Substitutions in a minibinder against a putative phosphatase

The target is a putative phosphatase with this sequence: MIFNAKGFLFDMDGTLVDSTAVVESVWRDFCAEYGLDTQAVIAYAHGRQTIDTLTHFIGAGEKTNKIAASLEEVEINTTEGVTEVKGAAALLSKLPPDSWALVTSAGRMLAENRMKAANLPLPIVMVCAEDVMTGKPSPEGYIKAALALGLEPGECVVFEDASAGIKAGLASGASVIAVQPDALGASEAHAVSELSDIMVKISGERFNIICG

The starting minibinder has this sequence: MEENIEDFKLLARYFRRQLRDAMAEGDWEYLRELRREFRAARREMFPTPEERARGDAAMAADQRRGRRADRRLSRAEYREFVREVMRRARRRR

Predicted complex (target, then binder):
């Protein structure tokens, strides 16, 4: 499969950064305290903002906002076990710095801490939870990132691992490459099992993205 | 080369802040201008692919260390800064 694009829009967690252990630990502890089904919560949370997940399971309100802030504080302070998704650093090293952006459901401080913990560069263009009114699966974040790169979304390729993020990328008008998706994600977009399966060739201001 | 690398690191720090502010304001025309100027400056500082690779790597390392601009620049101050780094790059050729 070959994609032609002028820019790259990357999800963070599960796509560039492996934060699985931390994320599951946080939700497991929350679910134990609140008597919720851990697997159901983790499956829903994948790719979504913390506040959106909490609202879904325990409703909107002041109490929910306080819980969201508390969980986010724990995540910000927990970088142990956060690593690079295999091949992320190698892929990013091939890209001019003005050709790619990060689009994440994480808050800005959390995103910066996780990228640093994974020893990955911070992008010049970064769209975080604070930068959007509506989180994934809304295309808002990917649209904003494309425009910040000086591009239309249709000129970009989105890299995502979560169904909510894949839907957000597709709804923006971008091409989407699914990175190690589940069966639903693999049915929604072209899937790759590893970032190392991706070859990027630069031709002027365009990129040819070759997936094995 | 080392002087252009130091200018590029600083340019990237200011550029990132300018982009974030412009995005918050919805100023898409200014965003396009910022990107065009960044590309031009990068080409001026690093005319060859090898030089660009070195500059990009140094900028990435700088950003991994969490280095930030020492202050926020107005659009006029940023424009003057870009002119100055471009002038320096031309003199160094």
């Amino acid at each position: 499969m070959i994609f032609n694009a002028k820019g790259f829009l990357f999800d963070m967690d599960g796509t560039l950064v492996d934060s699985t252990a931390v994320v599951e630990s946080v939700w497991r502890d929350f679910c134990a305290e609140y008597g919720l089904d851990t697997q159901a919560v983790i499956a829903y949370a994948h790719g979504r903002q913390t506040i959106d997940t909490l609202t879904h399971f325990i409703g909107a309100g002041e109490k929910t906002n306080k819980i969201a802030a508390s969980l986010e504080e724990v995540e910000i302070n927990t970088t142990e076990g956060v690593t690079e998704v295999k091949g992320a650093a190698a892929l990013l090293s091939k890209l001019p710095p003005d050709s790619w952006a990060l689009v994440t459901s994480a808050g800005r401080m959390l995103a910066e801490n996780r990228m640093k913990a994974a020893n990955l560069p911070l992008p010049i263009v970064m769209v975080c939870a604070e930068d959007v009114m509506t989180g994934k699966p809304s295309p808002e974040g990917y649209i904003k990132a494309a425009l910040a790169l000086g591009l239309e979304p249709g000129e970009c390729v989105v890299f995502e691992d979560a169904s909510a993020g894949i839907k957000a990328g597709l709804a923006s008008g971008a091409s989407v490459i699914a990175v190690q998706p589940d069966a639903l994600g693999a049915s929604e977009a072209h899937a790759v099992s590893e970032l190392s399966d991706i070859m990027v060739k630069i031709s002027g201001e365009r990129f040819n993205i070759i997936c094995g | 080369m080392e002087e252009n690398i130091e200018d590029f690191k600083l340019l990237a720090r200011y550029f990132r802040r300018q982009l974030r502010d412009a995005m918050a304001e919805g100023d898409w025309e200014y965003l396009r201008e910022l990107r065009r100027e960044f590309r031009a400056a990068r080409r001026e500082m690093f005319p060859t692919p090898e030089e660009r690779a070195r500059g990009d790597a140094a900028m990435a390392a700088d950003q991994r260390r969490g280095r930030r601009a020492d202050r926020r620049l107005s659009r006029a101050e940023y424009r003057e800064f870009v002119r100055e780094v471009m002038r320096r790059a031309r003199r160094r050729r």

All structures and rankings here are computed predictions, and none has been checked by experiment.

The first mutant is R65Q, in binder helix 3, where Arg65 makes no lasting contact with the target. It ranks lower than the starting design, which remains the incumbent. The mutant cannot be placed reliably on the target, and the contacts do not explain the loss.

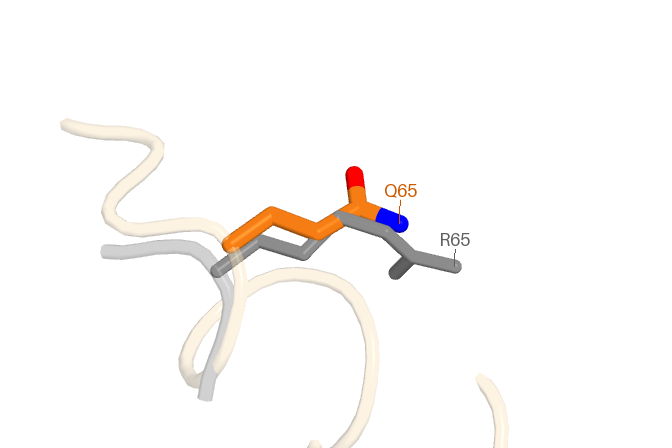
R65Q, with the old side chain in gray and the new one in orange; target residues, blue in the close-ups, are too distant to be drawn here. These views use one predicted model apiece and draw its polar contacts as dashes; the text counts only contacts that most of the models share.

R35D reverses a charge in helix 2, where Arg35 hydrogen-bonds to the backbone of target Asp98 and Leu149 and rests against Leu149. The modelled interface deteriorates sharply, and no dependable binding mode emerges. Aspartate is much shorter, cannot donate those hydrogen bonds, and is probably repelled by Asp98.

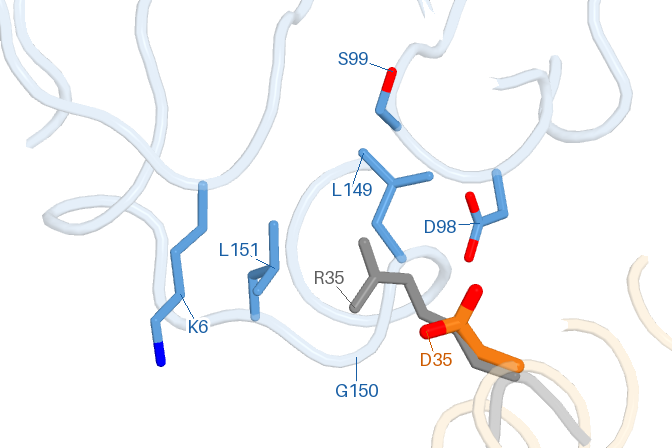
R35D laid onto the incumbent's pose, with target residues including Asp98, Leu149 and Gly150.

F38Y adds a hydroxyl to Phe38, a helix 2 residue lying against target Pro97, Asp98 and Ile124. Computed binding goes down. The mutant's placement is uncertain, but a plausible reading is that this largely nonpolar patch has little room for a polar group at the tip of the ring.

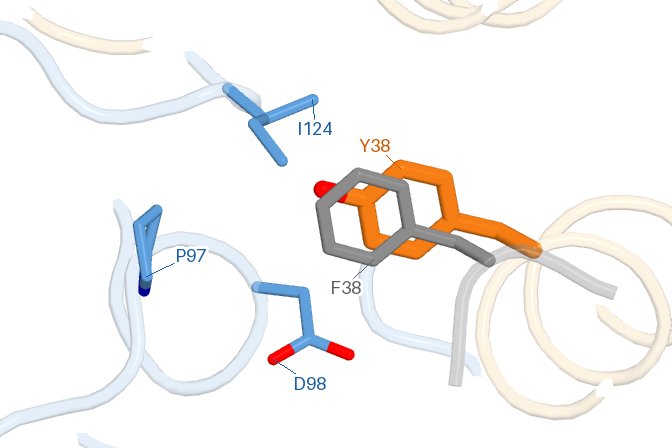
F38Y beside target Pro97, Asp98 and Ile124.

In helix 1, R16M replaces an arginine that leans on target Ile124. The substitution is expected to reduce affinity, and it gives no trustworthy model of the complex. Methionine ought to suit an isoleucine neighbour, so the arginine probably contributes something through its charged end as well.

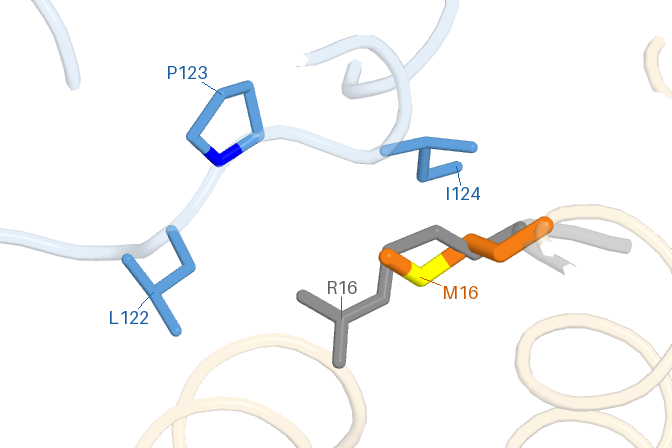
R16M with target Leu122, Pro123 and Ile124.

L31W puts a tryptophan in helix 2 where Leu31 meets target Ala148. This mutant ranks far lower and finds no convincing position on the target. The indole ring is likely too large for a spot where the helix approaches a small alanine.

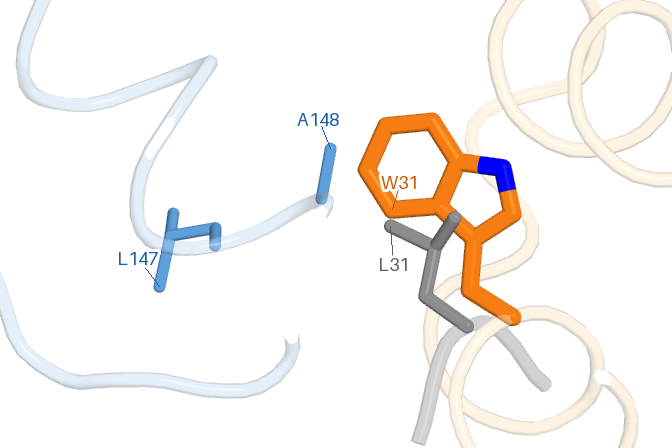
L31W next to target Leu147 and Ala148.

Q63H changes a helix 3 glutamine that touches target Leu122. Computed binding is essentially unchanged, so Gln63 stays. The histidine keeps the Leu122 contact and adds a hydrogen bond to its backbone, while binder Phe38 loses contact with target Pro97. The gain and the loss may cancel.

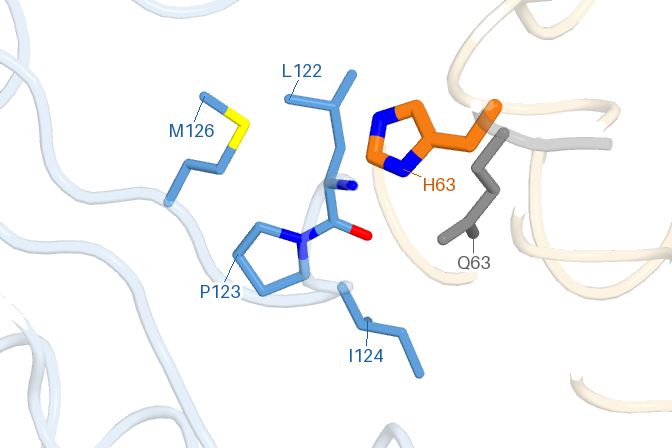
Q63H with target Leu122, Pro123, Ile124 and Met126.

R16L puts a branched hydrophobic side chain in place of Arg16, the helix 1 neighbour of target Ile124. Computed binding goes down steeply, leaving no reliable contacts to inspect. Both methionine and leucine fall short of arginine, which suggests that a polar or charged tip matters here. Leucine may fare worse because it also gives up more reach and flexibility.

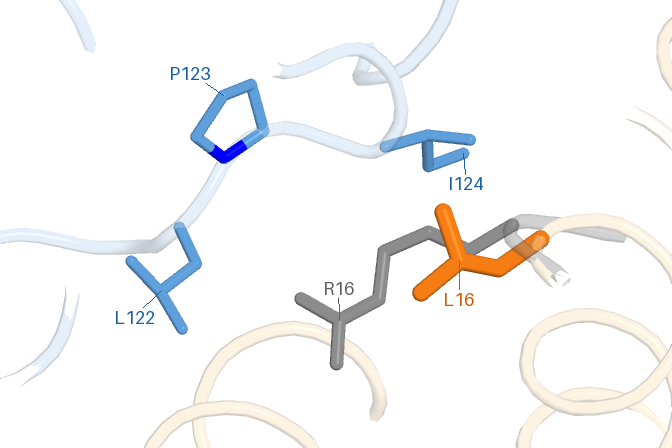
R16L with target Leu122, Pro123 and Ile124.

L19V shortens Leu19, another helix 1 residue resting on target Ile124. The modelled interface improves greatly, and this mutant becomes the incumbent. Val19 itself only grazes target Ile124 and Val125, and the gains appear elsewhere. Binder Arg16 hydrogen-bonds to the backbone of target Pro123, while binder Met23 and Ala60 reach target Ala148 and Pro121, respectively. The smaller side chain probably lets the surrounding helices settle closer to the target.

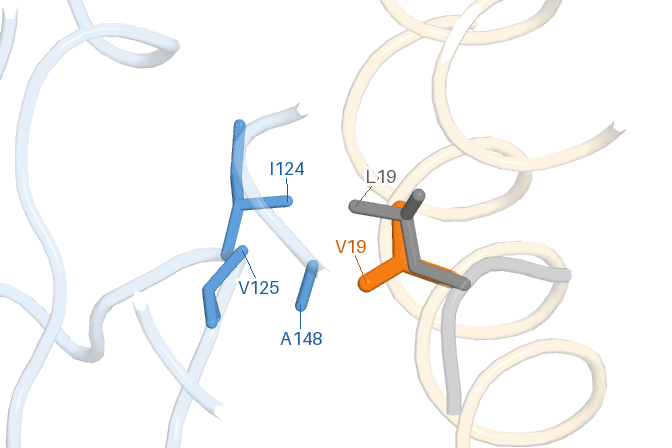
L19V beside target Ile124, Val125 and Ala148.

On the L19V background, E51A removes a negative charge from helix 3, at a position with no persistent target contact. The ranking hardly moves, and Glu51 is retained. Alanine does not engage the target either, consistent with a position outside the interface.

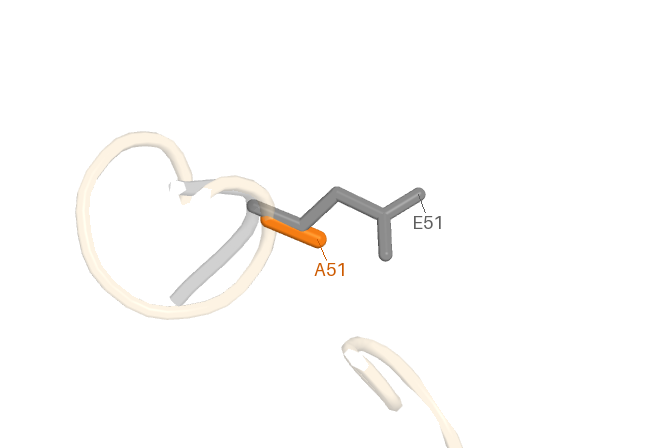
E51A, with no target residue near enough to be drawn.

D56V exchanges Asp56, which sits in helix 3 against target Pro97, for a nonpolar residue. It is expected to reduce affinity severely, and the complex can no longer be modelled with confidence. Valine might seem a natural partner for proline, but its beta-branched shape is less favorable in a helix and may fit this spot poorly. The contacts alone do not settle the cause.

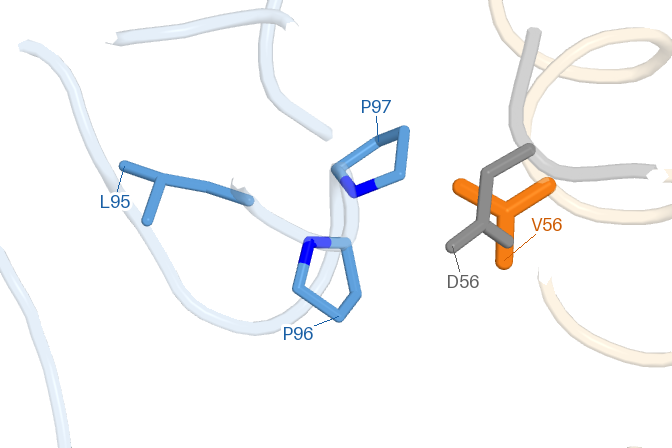
D56V with target Leu95, Pro96 and Pro97.

R35Y places an aromatic ring in helix 2. In the incumbent, Arg35 forms a salt bridge with target Asp98, hydrogen-bonds to the backbone of Asp98 and Leu149, and lies against Leu149. The mutant ranks far lower, with no well-defined binding mode. Since both tyrosine and aspartate do badly, the site appears to need arginine's combination of reach, positive charge and hydrogen-bond donors.

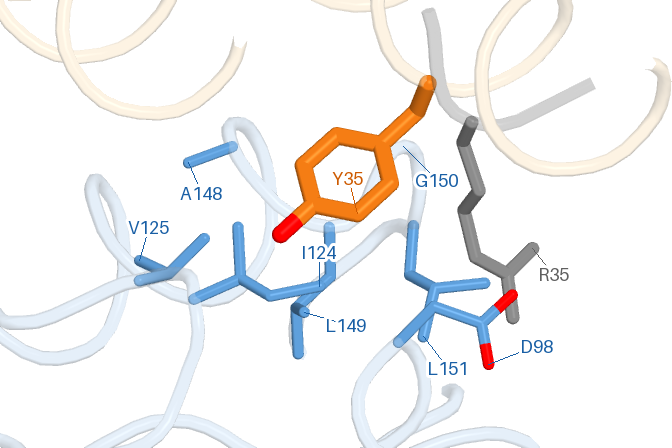
R35Y among target residues including Asp98, Ala148, Leu149 and Gly150.

R64K swaps one basic residue for another in helix 3, where Arg64 runs along target Asn119, Leu120 and Pro121. The modelled interface holds about level, and the incumbent stands. Lysine touches the same residues, so a long, flexible basic side chain seems sufficient here.

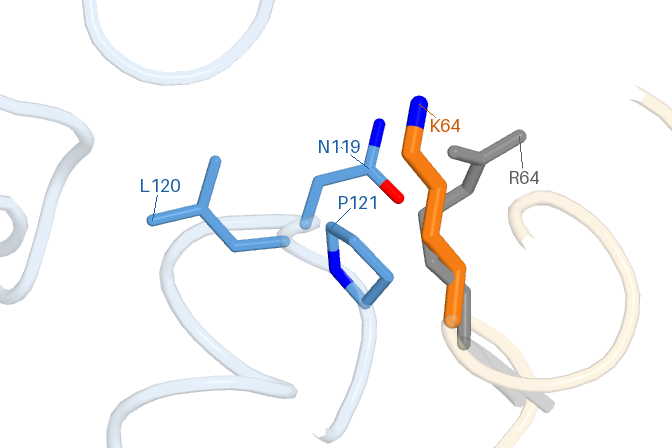
R64K alongside target Asn119, Leu120 and Pro121.

R32N shortens and neutralizes a helix 2 arginine that, in the incumbent, only brushes target Gly150. There is little change in computed binding, and the substitution is not kept. Asparagine makes similarly faint contact. Binder Met23 and Trp28 pick up target Val125 and Ala148, respectively, but binder Arg35 loses its salt bridge and backbone hydrogen bond to target Asp98, perhaps an even trade.

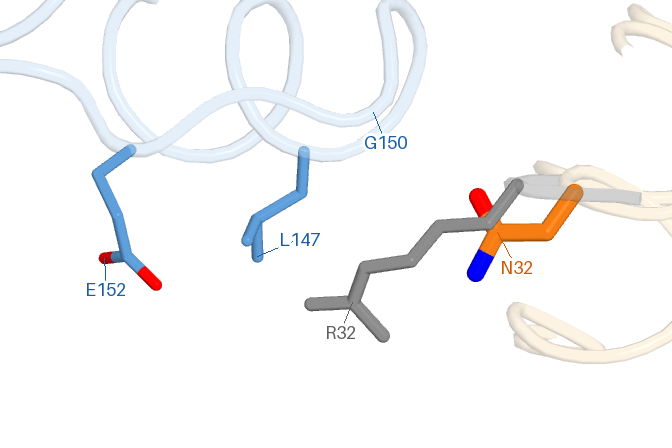
R32N with target Leu147, Gly150 and Glu152.

F38R introduces a positive charge where the helix 2 phenylalanine now covers target Pro97 and Asp98. The modelled interface deteriorates badly. Arg38 makes only glancing contact with target Pro97, Asp98 and Ile124. Binder Arg35 gains contact with target Gly150 but loses its salt bridge and hydrogen bond to Asp98, and binder Arg16 loses its hydrogen bond to target Pro123. Together with F38Y, this suggests that the site prefers a plain nonpolar ring despite the nearby aspartate.

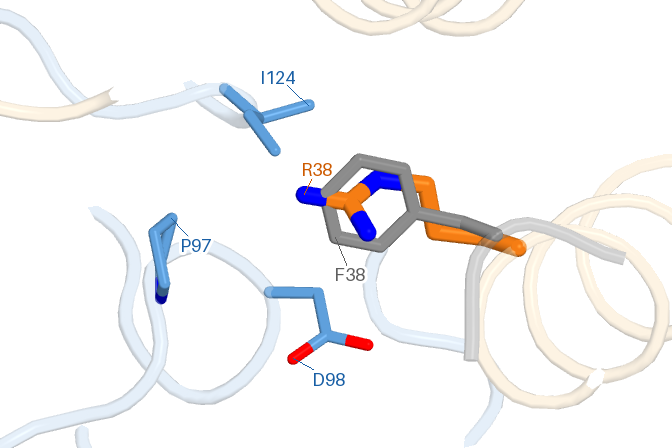
F38R beside target Pro97, Asp98 and Ile124.

W28R replaces a helix 2 tryptophan that lies on target Leu147. Computed binding goes up, making L19V+W28R the incumbent. Arg28 keeps the Leu147 contact, and binder Val19, Met23 and Arg35 gain contacts with target Ala148, Leu147 and Gly150, respectively. In exchange, binder Arg16 loses a salt bridge to target Glu112 and its hydrogen bond to Pro123, and binder Arg20 comes off target Arg108. Removing the bulky ring may let the binder lean toward the target segment from Leu147 to Gly150, with arginine's aliphatic stem supplying enough packing.

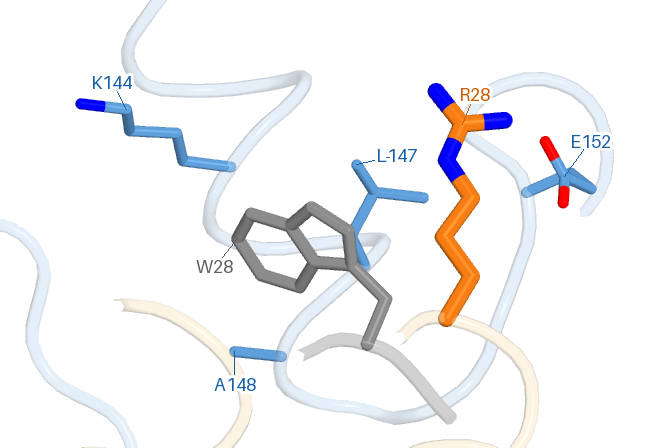
W28R with target Lys144, Leu147, Ala148 and Glu152.

M59L alters a helix 3 methionine that spans target Pro97 and Ile124. This substitution is expected to enhance affinity and is carried forward. Leu59 retains only Pro97, but binder Phe8 now also meets that proline, and binder Ala60 and Gln63 settle against target Pro121. Binder Arg16 moves away from the like charge of target Arg108. These changes apparently outweigh some loosening at target Asp98, which loses its backbone hydrogen bond from binder Arg35 and its packing with binder Arg39.

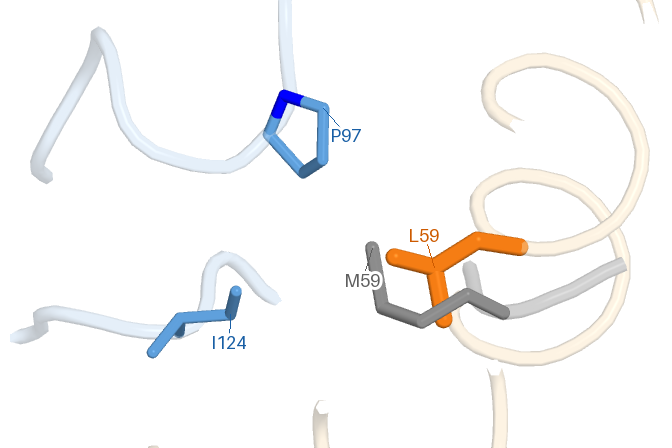
M59L next to target Pro97 and Ile124.

The best design of the series is L19V+W28R+M59L, which ranks far higher than the start and has a confidently predicted interface. Its sequence is: MEENIEDFKLLARYFRRQVRDAMAEGDREYLRELRREFRAARREMFPTPEERARGDAALAADQRRGRRADRRLSRAEYREFVREVMRRARRRR

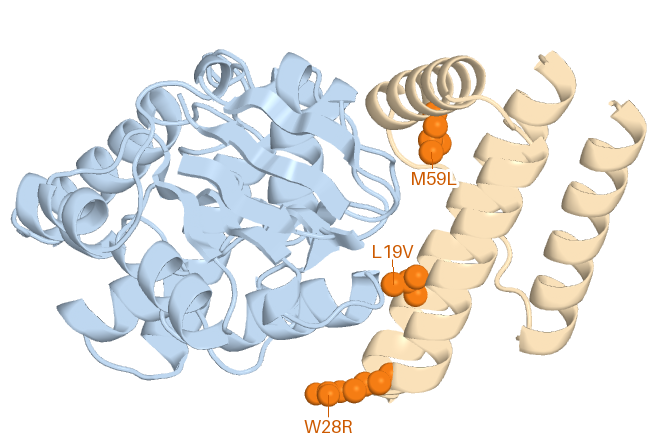
The whole final complex, with the target in pale blue, the binder in pale orange and the side chains that differ from the start as orange spheres.

The predictions favor a binder that covers the target's nonpolar patches with side chains of closely matched size. Target Pro97 is covered by binder Phe8, Phe38, Asp56 and Leu59, and target Ile124 by binder Phe15 and Arg16. The target's Leu147 and Ala148 patch takes binder Val19, Met23, Arg28 and Leu31. More hydrophobic bulk is not necessarily better: valine is preferred to leucine at binder position 19, arginine to tryptophan at 28, and leucine to tryptophan at 31. At 59, compact leucine is favored over methionine.

Around these patches, the models favor long basic or polar side chains that reach the target's acids and exposed backbone. Binder Arg35 and Arg39 pair with target Asp98, binder Arg32 with target Glu152, and binder Arg67 with target Glu112. Binder Gln63 and Arg67 also hydrogen-bond to the backbone of target Leu122 and Pro123, respectively. In the backgrounds tested, the binder tolerates asparagine at 32, alanine at 51, histidine at 63 and lysine at 64.

The predictions argue against aspartate or tyrosine in place of binder Arg35, a polar or charged group at 38, the hydrophobic replacements tried at 16 and 56, and glutamine at 65, even though Arg65 shows no stable contact. Above all, they favor a small nonpolar residue at 19, a modest one at 31, arginine at 35 and phenylalanine at 38.